The target was the archaeal tRNA(fMet)-specific endonuclease VapC, with the sequence: MNKILIDTMHIYALLTTRESSYVKLSQALDDEKITGVISVTTLPELIIFLGRDIYRKKINELLSLNLEIIDTDRTIAIRAGELHMTYKLPPGDALIAATGISENIKHVLTDDGHFDAVENFIKPINLKTALKMGR

The starting design was a minibinder of 68 residues: MKLKRIKVKDKDGIIFEAKIIAEPFIDERDYLVVKVNDKFDFPMSFYAKVSKIKTIYEKDKTLYIEYK

Structure prediction before any mutation:
Amino acid sequence: MNKILIDTMHIYALLTTRESSYVKLSQALDDEKITGVISVTTLPELIIFLGRDIYRKKINELLSLNLEIIDTDRTIAIRAGELHMTYKLPPGDALIAATGISENIKHVLTDDGHFDAVENFIKPINLKTALKMGR
Amino acid sequence: MKLKRIKVKDKDGIIFEAKIIAEPFIDERDYLVVKVNDKFDFPMSFYAKVSKIKTIYEKDKTLYIEYK
């Protein structure tokens, strides 16, 4: 089972681009070669990035994808605060990292260098690596 | 279980410490996996790539790890 936590920007790209690498990612999710996971806190960030004209359509598309969406409970919230204070993750990144760490997910798909600070708890991987894990 | 705590440091000092809750092991990717409880007793896993460890030893039921 290849569970991969996916950051907001990669989900944004998955919903908005037709690049072949993101088509392959979408297919790997549909074929269950990757179990894609997101934090519920990615939803408000996506709405902000997508904007008022298209966010309803794109959120509906997201909700139809084969993705697990993890609510933020007290454990995740407290851990996110500690990650921000200790490892200087911006609050949004800290919430995403805390989600993955609390769910025992080993890998986060991200190009954001802030996640390097928590690599001993959840390892950042790029899209090329994530697609290899999906075969 | 023999080990009770983990302390990890780099050249600048201690960067992580926690209570061990299961026997540490090395996985198929050559990561040392240490299941721990944090300061609020929430479980999590610590992963150290074996090739990046400079020293590892135990003393008084504490696992000490220093990175290169």

The site on the target was mostly helical. Strand 5 of the binder ran across it, with F42, M44, F46 and Y47 lying against target T75, I78, R79, I101, K106, N120 and F121, and its backbone hydrogen bonded to target R79 and N120. Neighbouring strands and loops supplied the remaining contacts. All structures and outcomes described here were computed, and none was measured. Each variant was made from the best design at that point, called the baseline, and compared with it. Changes always refer to binder residues.

D38E+F40Y was predicted to come out behind the baseline. Binder D38, on strand 4, had formed a salt bridge with target R79, while the loop residue F40 rested on target I78 and E82. The variant could not be placed reliably, so the contacts did not reveal whether the longer acid or the added hydroxyl was responsible.

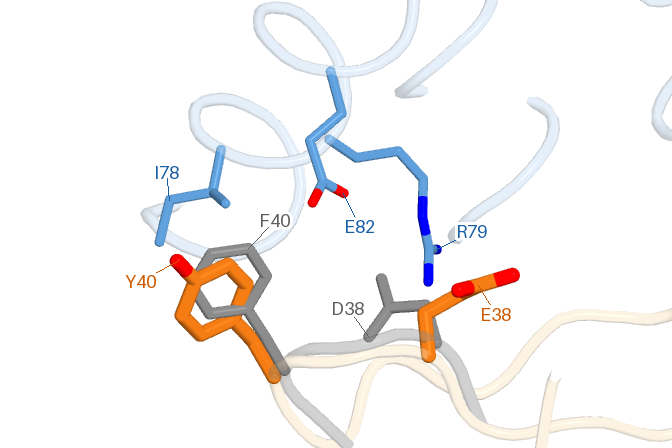
D38E+F40Y laid onto the earlier design's pose, with old side chains in gray, new ones in orange and target I78, R79 and E82 in blue. The close-ups each come from a single predicted structure, whose polar contacts are dashed; the text follows the consensus of the predictions, so the two can differ.

For the binder carrying F40I+F42H, the modelled association was about on par with the baseline, which was retained. Isoleucine kept target I78 but lost E82, and histidine kept target T75 and the backbone bond to R79 but lost I78. This end of the interface appeared to tolerate smaller side chains.

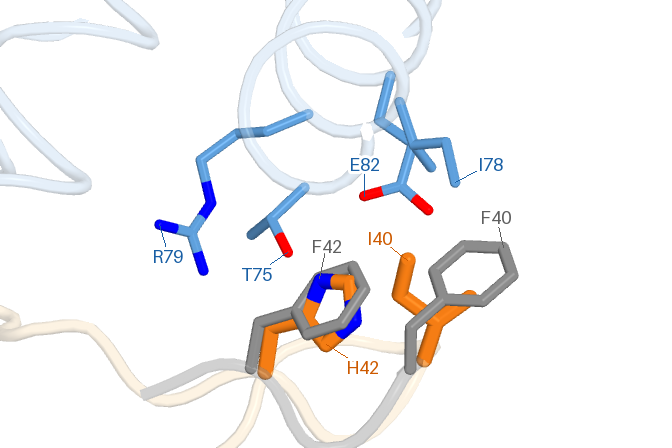
F40I+F42H beside target T75, I78, R79 and E82.

R29D greatly strengthened the predicted interaction and entered the baseline. The loop arginine had hydrogen bonded to target H107, but it also held a positive charge near target K106. Aspartate formed a salt bridge with that lysine, and binder Y31 gained a hydrogen bond to target K123. Relief of charge repulsion was a likely source of the gain.

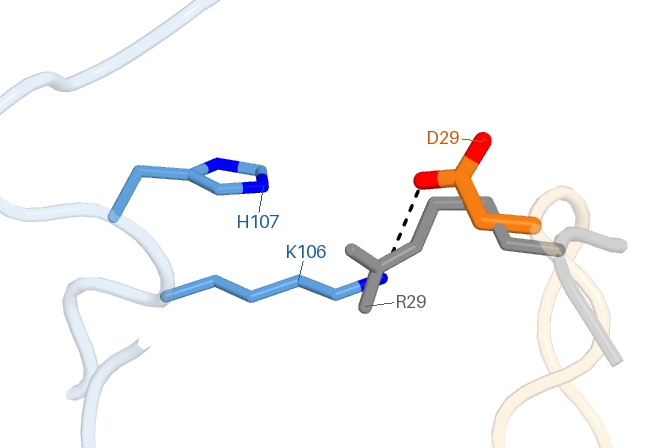
R29D with target K106 and H107.

The S45D+F46Q variant was computed to bind far less strongly than the baseline. On strand 5, S45 had only grazed target N104, N120 and F121, whereas F46 had packed against the last two. No dependable pose emerged. Losing an aromatic surface and bringing a charge close to the interface were both plausible costs.

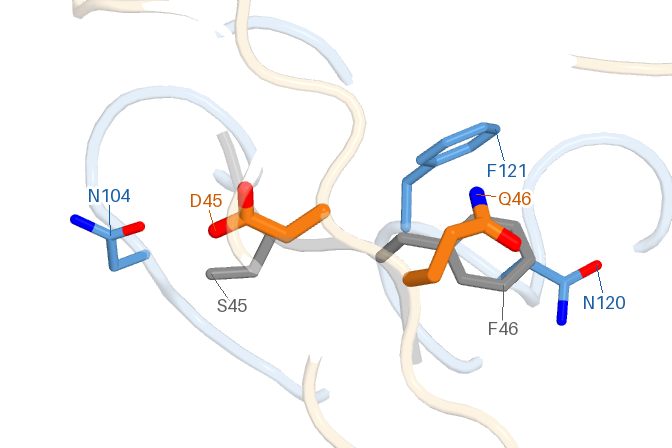
S45D+F46Q laid onto the earlier design's pose, with target N104, N120 and F121.

Against the target, D27N+Y67L performed far better in the predictions and became the baseline. On strand 3, asparagine gave up the salt bridge to target K106, and binder D29 lost its bridge as well. On strand 7, leucine merely brushed target N120, to which the tyrosine had hydrogen bonded. These losses did not explain the gain. Elsewhere, however, binder I14 now packed against target Y87 and binder S45 hydrogen bonded to target N104, suggesting that the binder had settled differently.

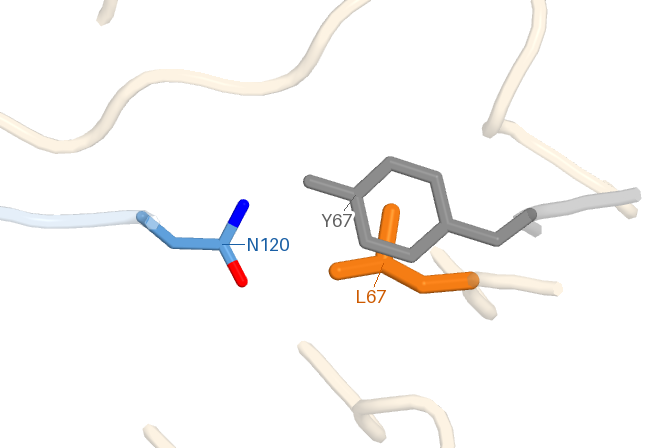
Y67L beside target N120.

F42M+M44L was expected to fall far behind the baseline. Both strand 5 positions kept their target partners: T75, I78 and R79 for residue 42, and R79, I101 and F121 for residue 44. The contacts therefore offered no explanation, although branched leucine may have fitted less well where flexible methionine had lain.

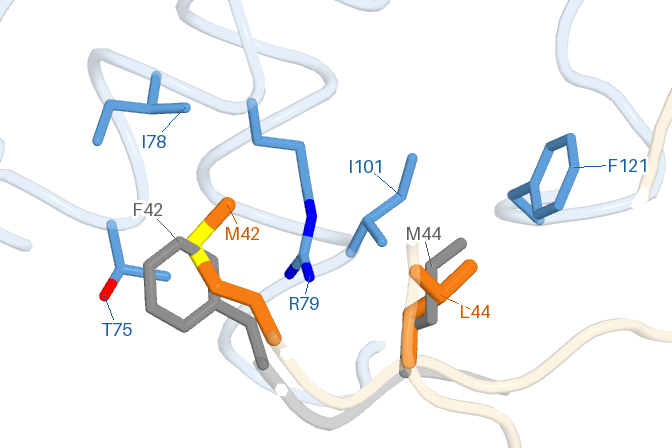
F42M+M44L with target T75, I78, R79, I101 and F121.

With P43E+Y47L, predicted association was heavily disfavored relative to the baseline. The backbone bonds from these positions to target R79 and N120 survived, but leucine lost all of the tyrosine's packing against target K106, N120 and F121. Backbone bonding alone was apparently insufficient, though replacing the rigid proline may also have contributed.

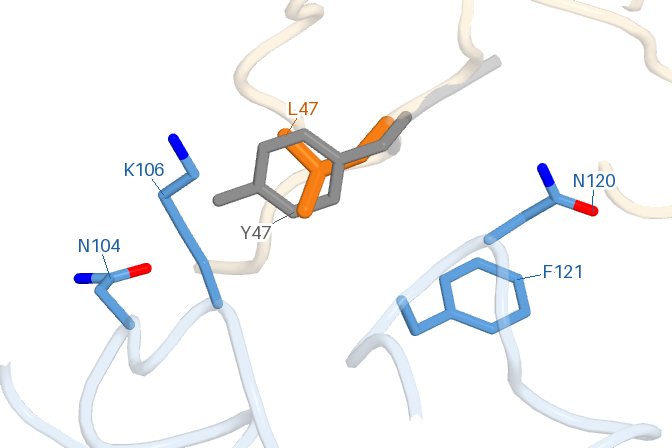
Y47L with target N104, K106, N120 and F121.

S45Q+Y47M weakened the modelled interaction. Glutamine lost the serine's hydrogen bond to target N104 and made only glancing contacts. Methionine preserved the backbone bonds and the packing against target K106, but not that against N120 or F121. This again suggested that a broad ring at position 47 covered the surface better than an aliphatic chain.

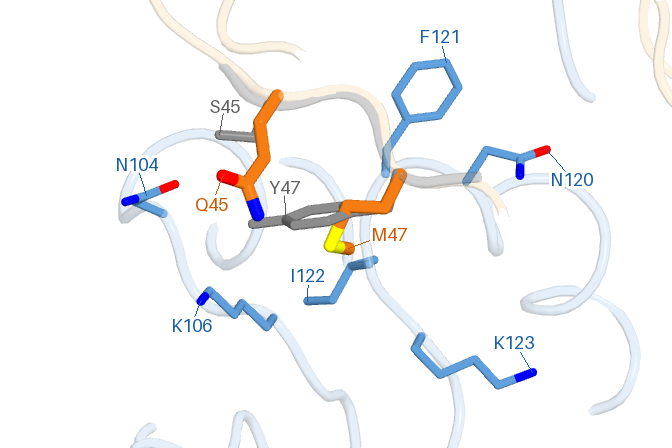
S45Q+Y47M among target N104, K106, N120, F121, I122 and K123.

The D12F+F42M variant was predicted to bind more strongly than the baseline and replaced it. The loop aspartate had lacked a stable target partner, and phenylalanine lightly touched target D116 and A117. M42 kept the contacts of F42 and added packing against target R79. Binder K11 also gained a salt bridge with target E119, perhaps helped by removal of the adjacent acid, while binder S45 lost its bond to target N104. Neither change could be credited alone, but the result made M44L the likelier cause of the setback with F42M+M44L.

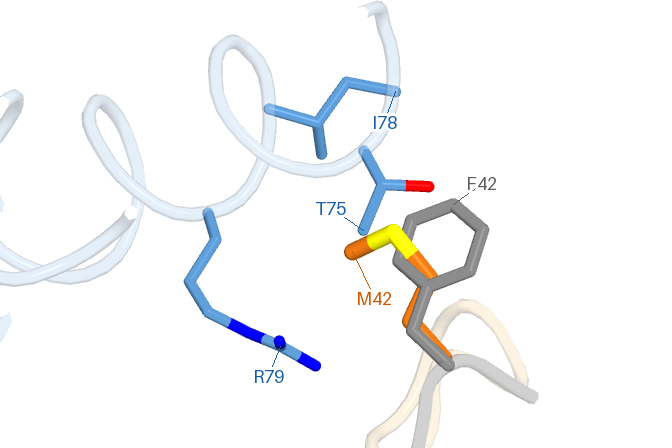
F42M with target T75, I78 and R79.

D38I+L67N performed far worse than the baseline in the calculations and yielded no trustworthy pose. Isoleucine could not replace the salt bridge from binder D38 to target R79, whereas L67 had made only slight contact with target N120. The missing acid was thus the more probable cause, although the two effects were not separated.

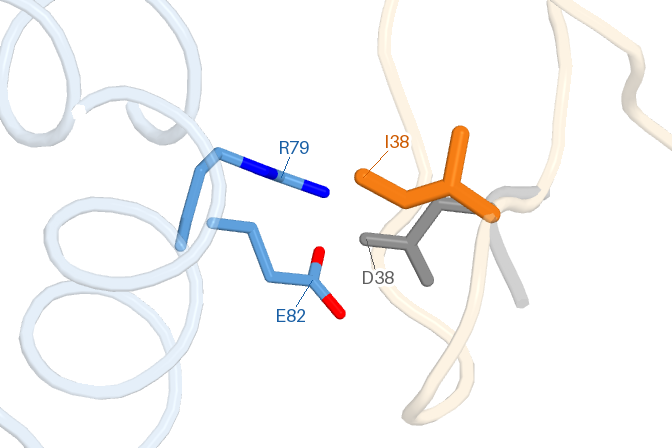
D38I laid onto the earlier design's pose, near target R79 and E82.

F16H+M44W was predicted to finish far behind the baseline. Binder F16, on strand 2, and M44 had both lain against target F121, with M44 also reaching R79 and I101. The variant's placement was uncertain, but a more polar ring at 16 and a much bulkier one at 44 could each have disrupted this largely nonpolar cluster.

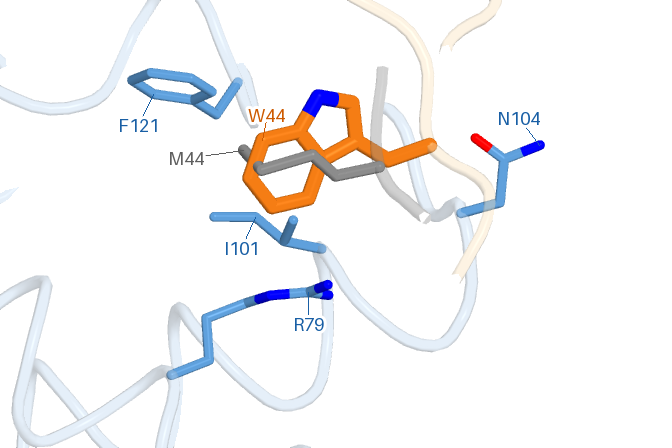
M44W with target R79, I101, N104 and F121.

For the binder carrying F16W, computed association was strongly disfavored. Tryptophan kept target F121 and added packing and a hydrogen bond with target Y87. Binder D10, I14 and S45 also gained contacts with target Y87, T86 and N104, respectively, but M42 lost its packing against target I78 and R79. The larger ring may have shifted the binder at the expense of strand 5, a cost that the new contacts did not repay.

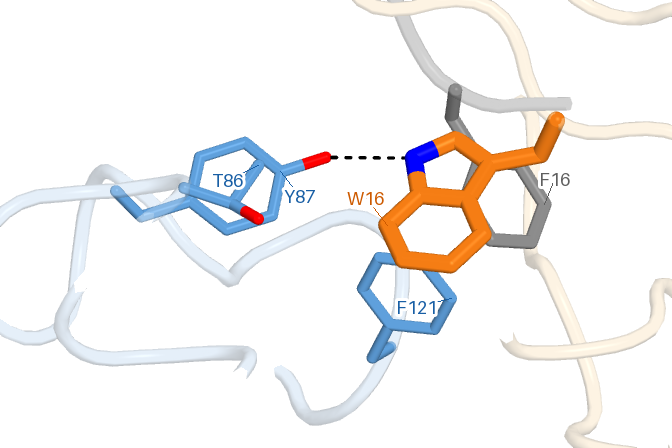
F16W with target T86, Y87 and F121.

N27D+F46Y strengthened the predicted interaction, and both changes were carried forward. Where asparagine had only skimmed target K106, the restored aspartate formed a salt bridge. Binder D29 regained its own bridge, and Y31 packed against the same lysine. Y46 covered target N120 and F121, whereas F46 in the baseline had packed only against N120. Either the charge pairing or the broader packing could have produced the gain.

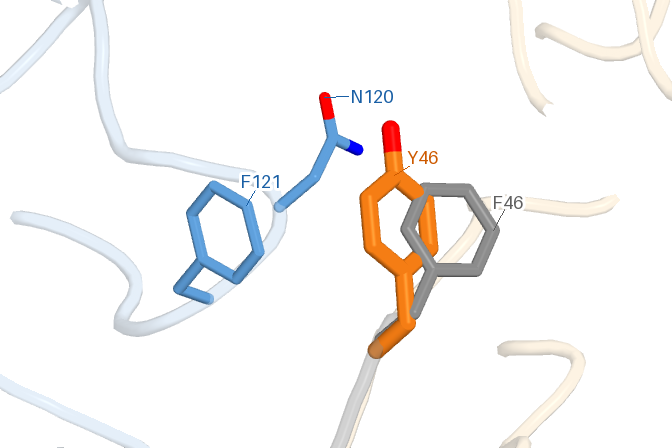
F46Y beside target N120 and F121.

The D10E variant was expected to bind far less strongly than the baseline. On strand 1, D10 had scarcely touched target Y87 and N120, and glutamate found no lasting partner. Although binder M42 regained packing against target R79, binder K11 lost target E119 and I14 lost target Y87. One extra methylene may have disturbed the turn between the first two strands.

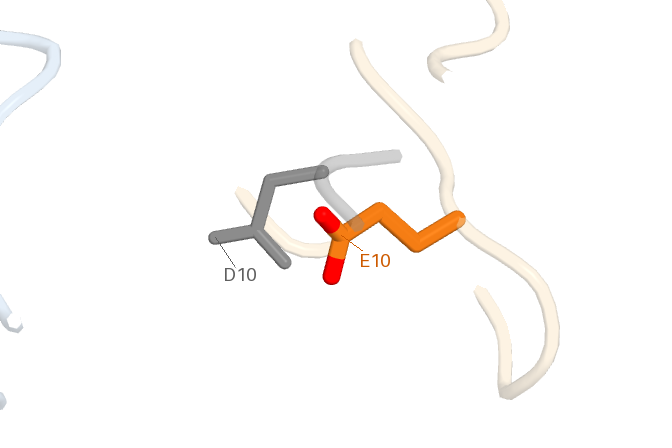
D10E with the old binder laid onto the new pose and no target residue near enough to be drawn.

Against the target, F40D+Y46F performed about on par with the baseline in the predictions and was not adopted. Aspartate gave up packing against target I78 and E82 and placed a like charge near E82, while F46 lost target F121. The contacts did not explain why this cost so little, though the result agreed with the earlier tolerance of isoleucine at position 40.

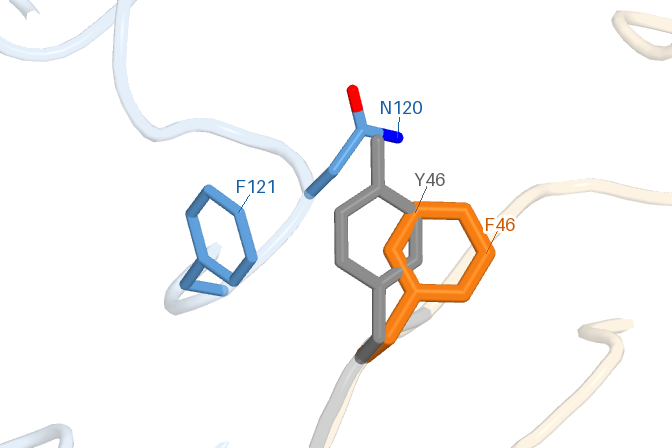
Y46F with target N120 and F121.

I14V+Y46F was computed to come out roughly level with the baseline, which stayed unchanged. Valine, on strand 2, preserved the packing against target Y87. F46 again lost target F121 and binder D29 lost its bridge to target K106, while M42 gained packing against target R79. A shorter branched residue at 14 seemed adequate, and the hydroxyl at 46 dispensable.

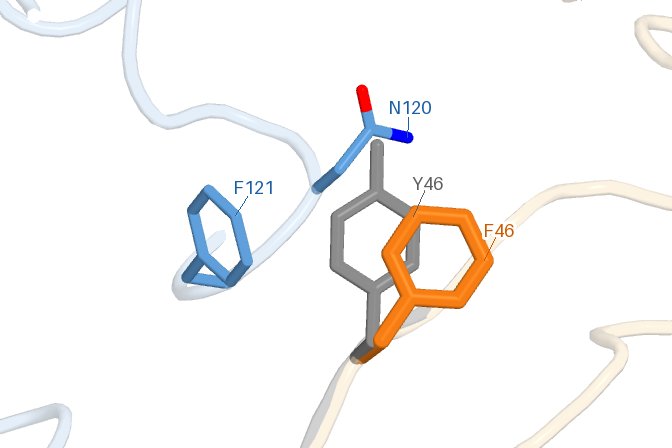
Y46F next to target N120 and F121.

With F12G+M44H, modelled association was greatly disfavored. Glycine lost the light contact with target D116 and A117, and the links from binder K11 to target E119 and from I14 to target Y87 disappeared. Histidine retained the methionine's partners, R79, I101 and F121. A more flexible loop, a polar ring in nonpolar surroundings, or both could have accounted for the decline.

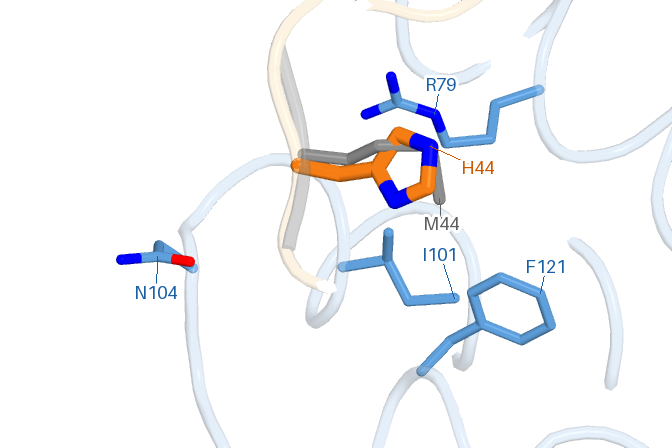
M44H with target R79, I101, N104 and F121.

The best design overall was the baseline established by N27D+F46Y. With position 27 back to its original aspartate, it differed from the start by D12F+R29D+F42M+F46Y+Y67L. It was predicted to bind far better than the start, through a confidently modelled interface, and its sequence was: MKLKRIKVKDKFGIIFEAKIIAEPFIDEDDYLVVKVNDKFDMPMSYYAKVSKIKTIYEKDKTLYIELK

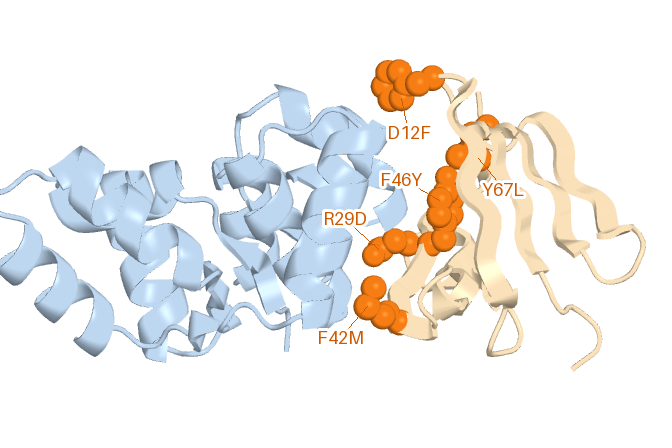
The whole final complex, with the target in pale blue, the binder in pale orange and side chains that differ from the start as orange spheres.

Taken together, the predictions favored a binder whose strand 5 backbone hydrogen bonded to target R79 and N120, and whose side chains enclosed target F121: phenylalanine at 16, methionine at 44, tyrosine or phenylalanine at 46, and tyrosine at 47. Around this core they favored complementary charges, with binder D38 facing target R79, K11 facing target E119, and aspartate at 29 near target K106. An acid at 27 could join the last pairing, although variants improved both on its removal and on its return. Binder positions 40 and 42 were more permissive, and either isoleucine or valine at 14 served against target Y87.

The clearest features to avoid, each isolated by a single change, were arginine at 29, tryptophan at 16 and glutamate in place of aspartate at 10. Paired changes argued less directly against replacing D38 or M44, or removing the rings at 46 and 47. Throughout, the predictions appeared to reward side chains of fitting size, shape and charge more than additional contacts as such.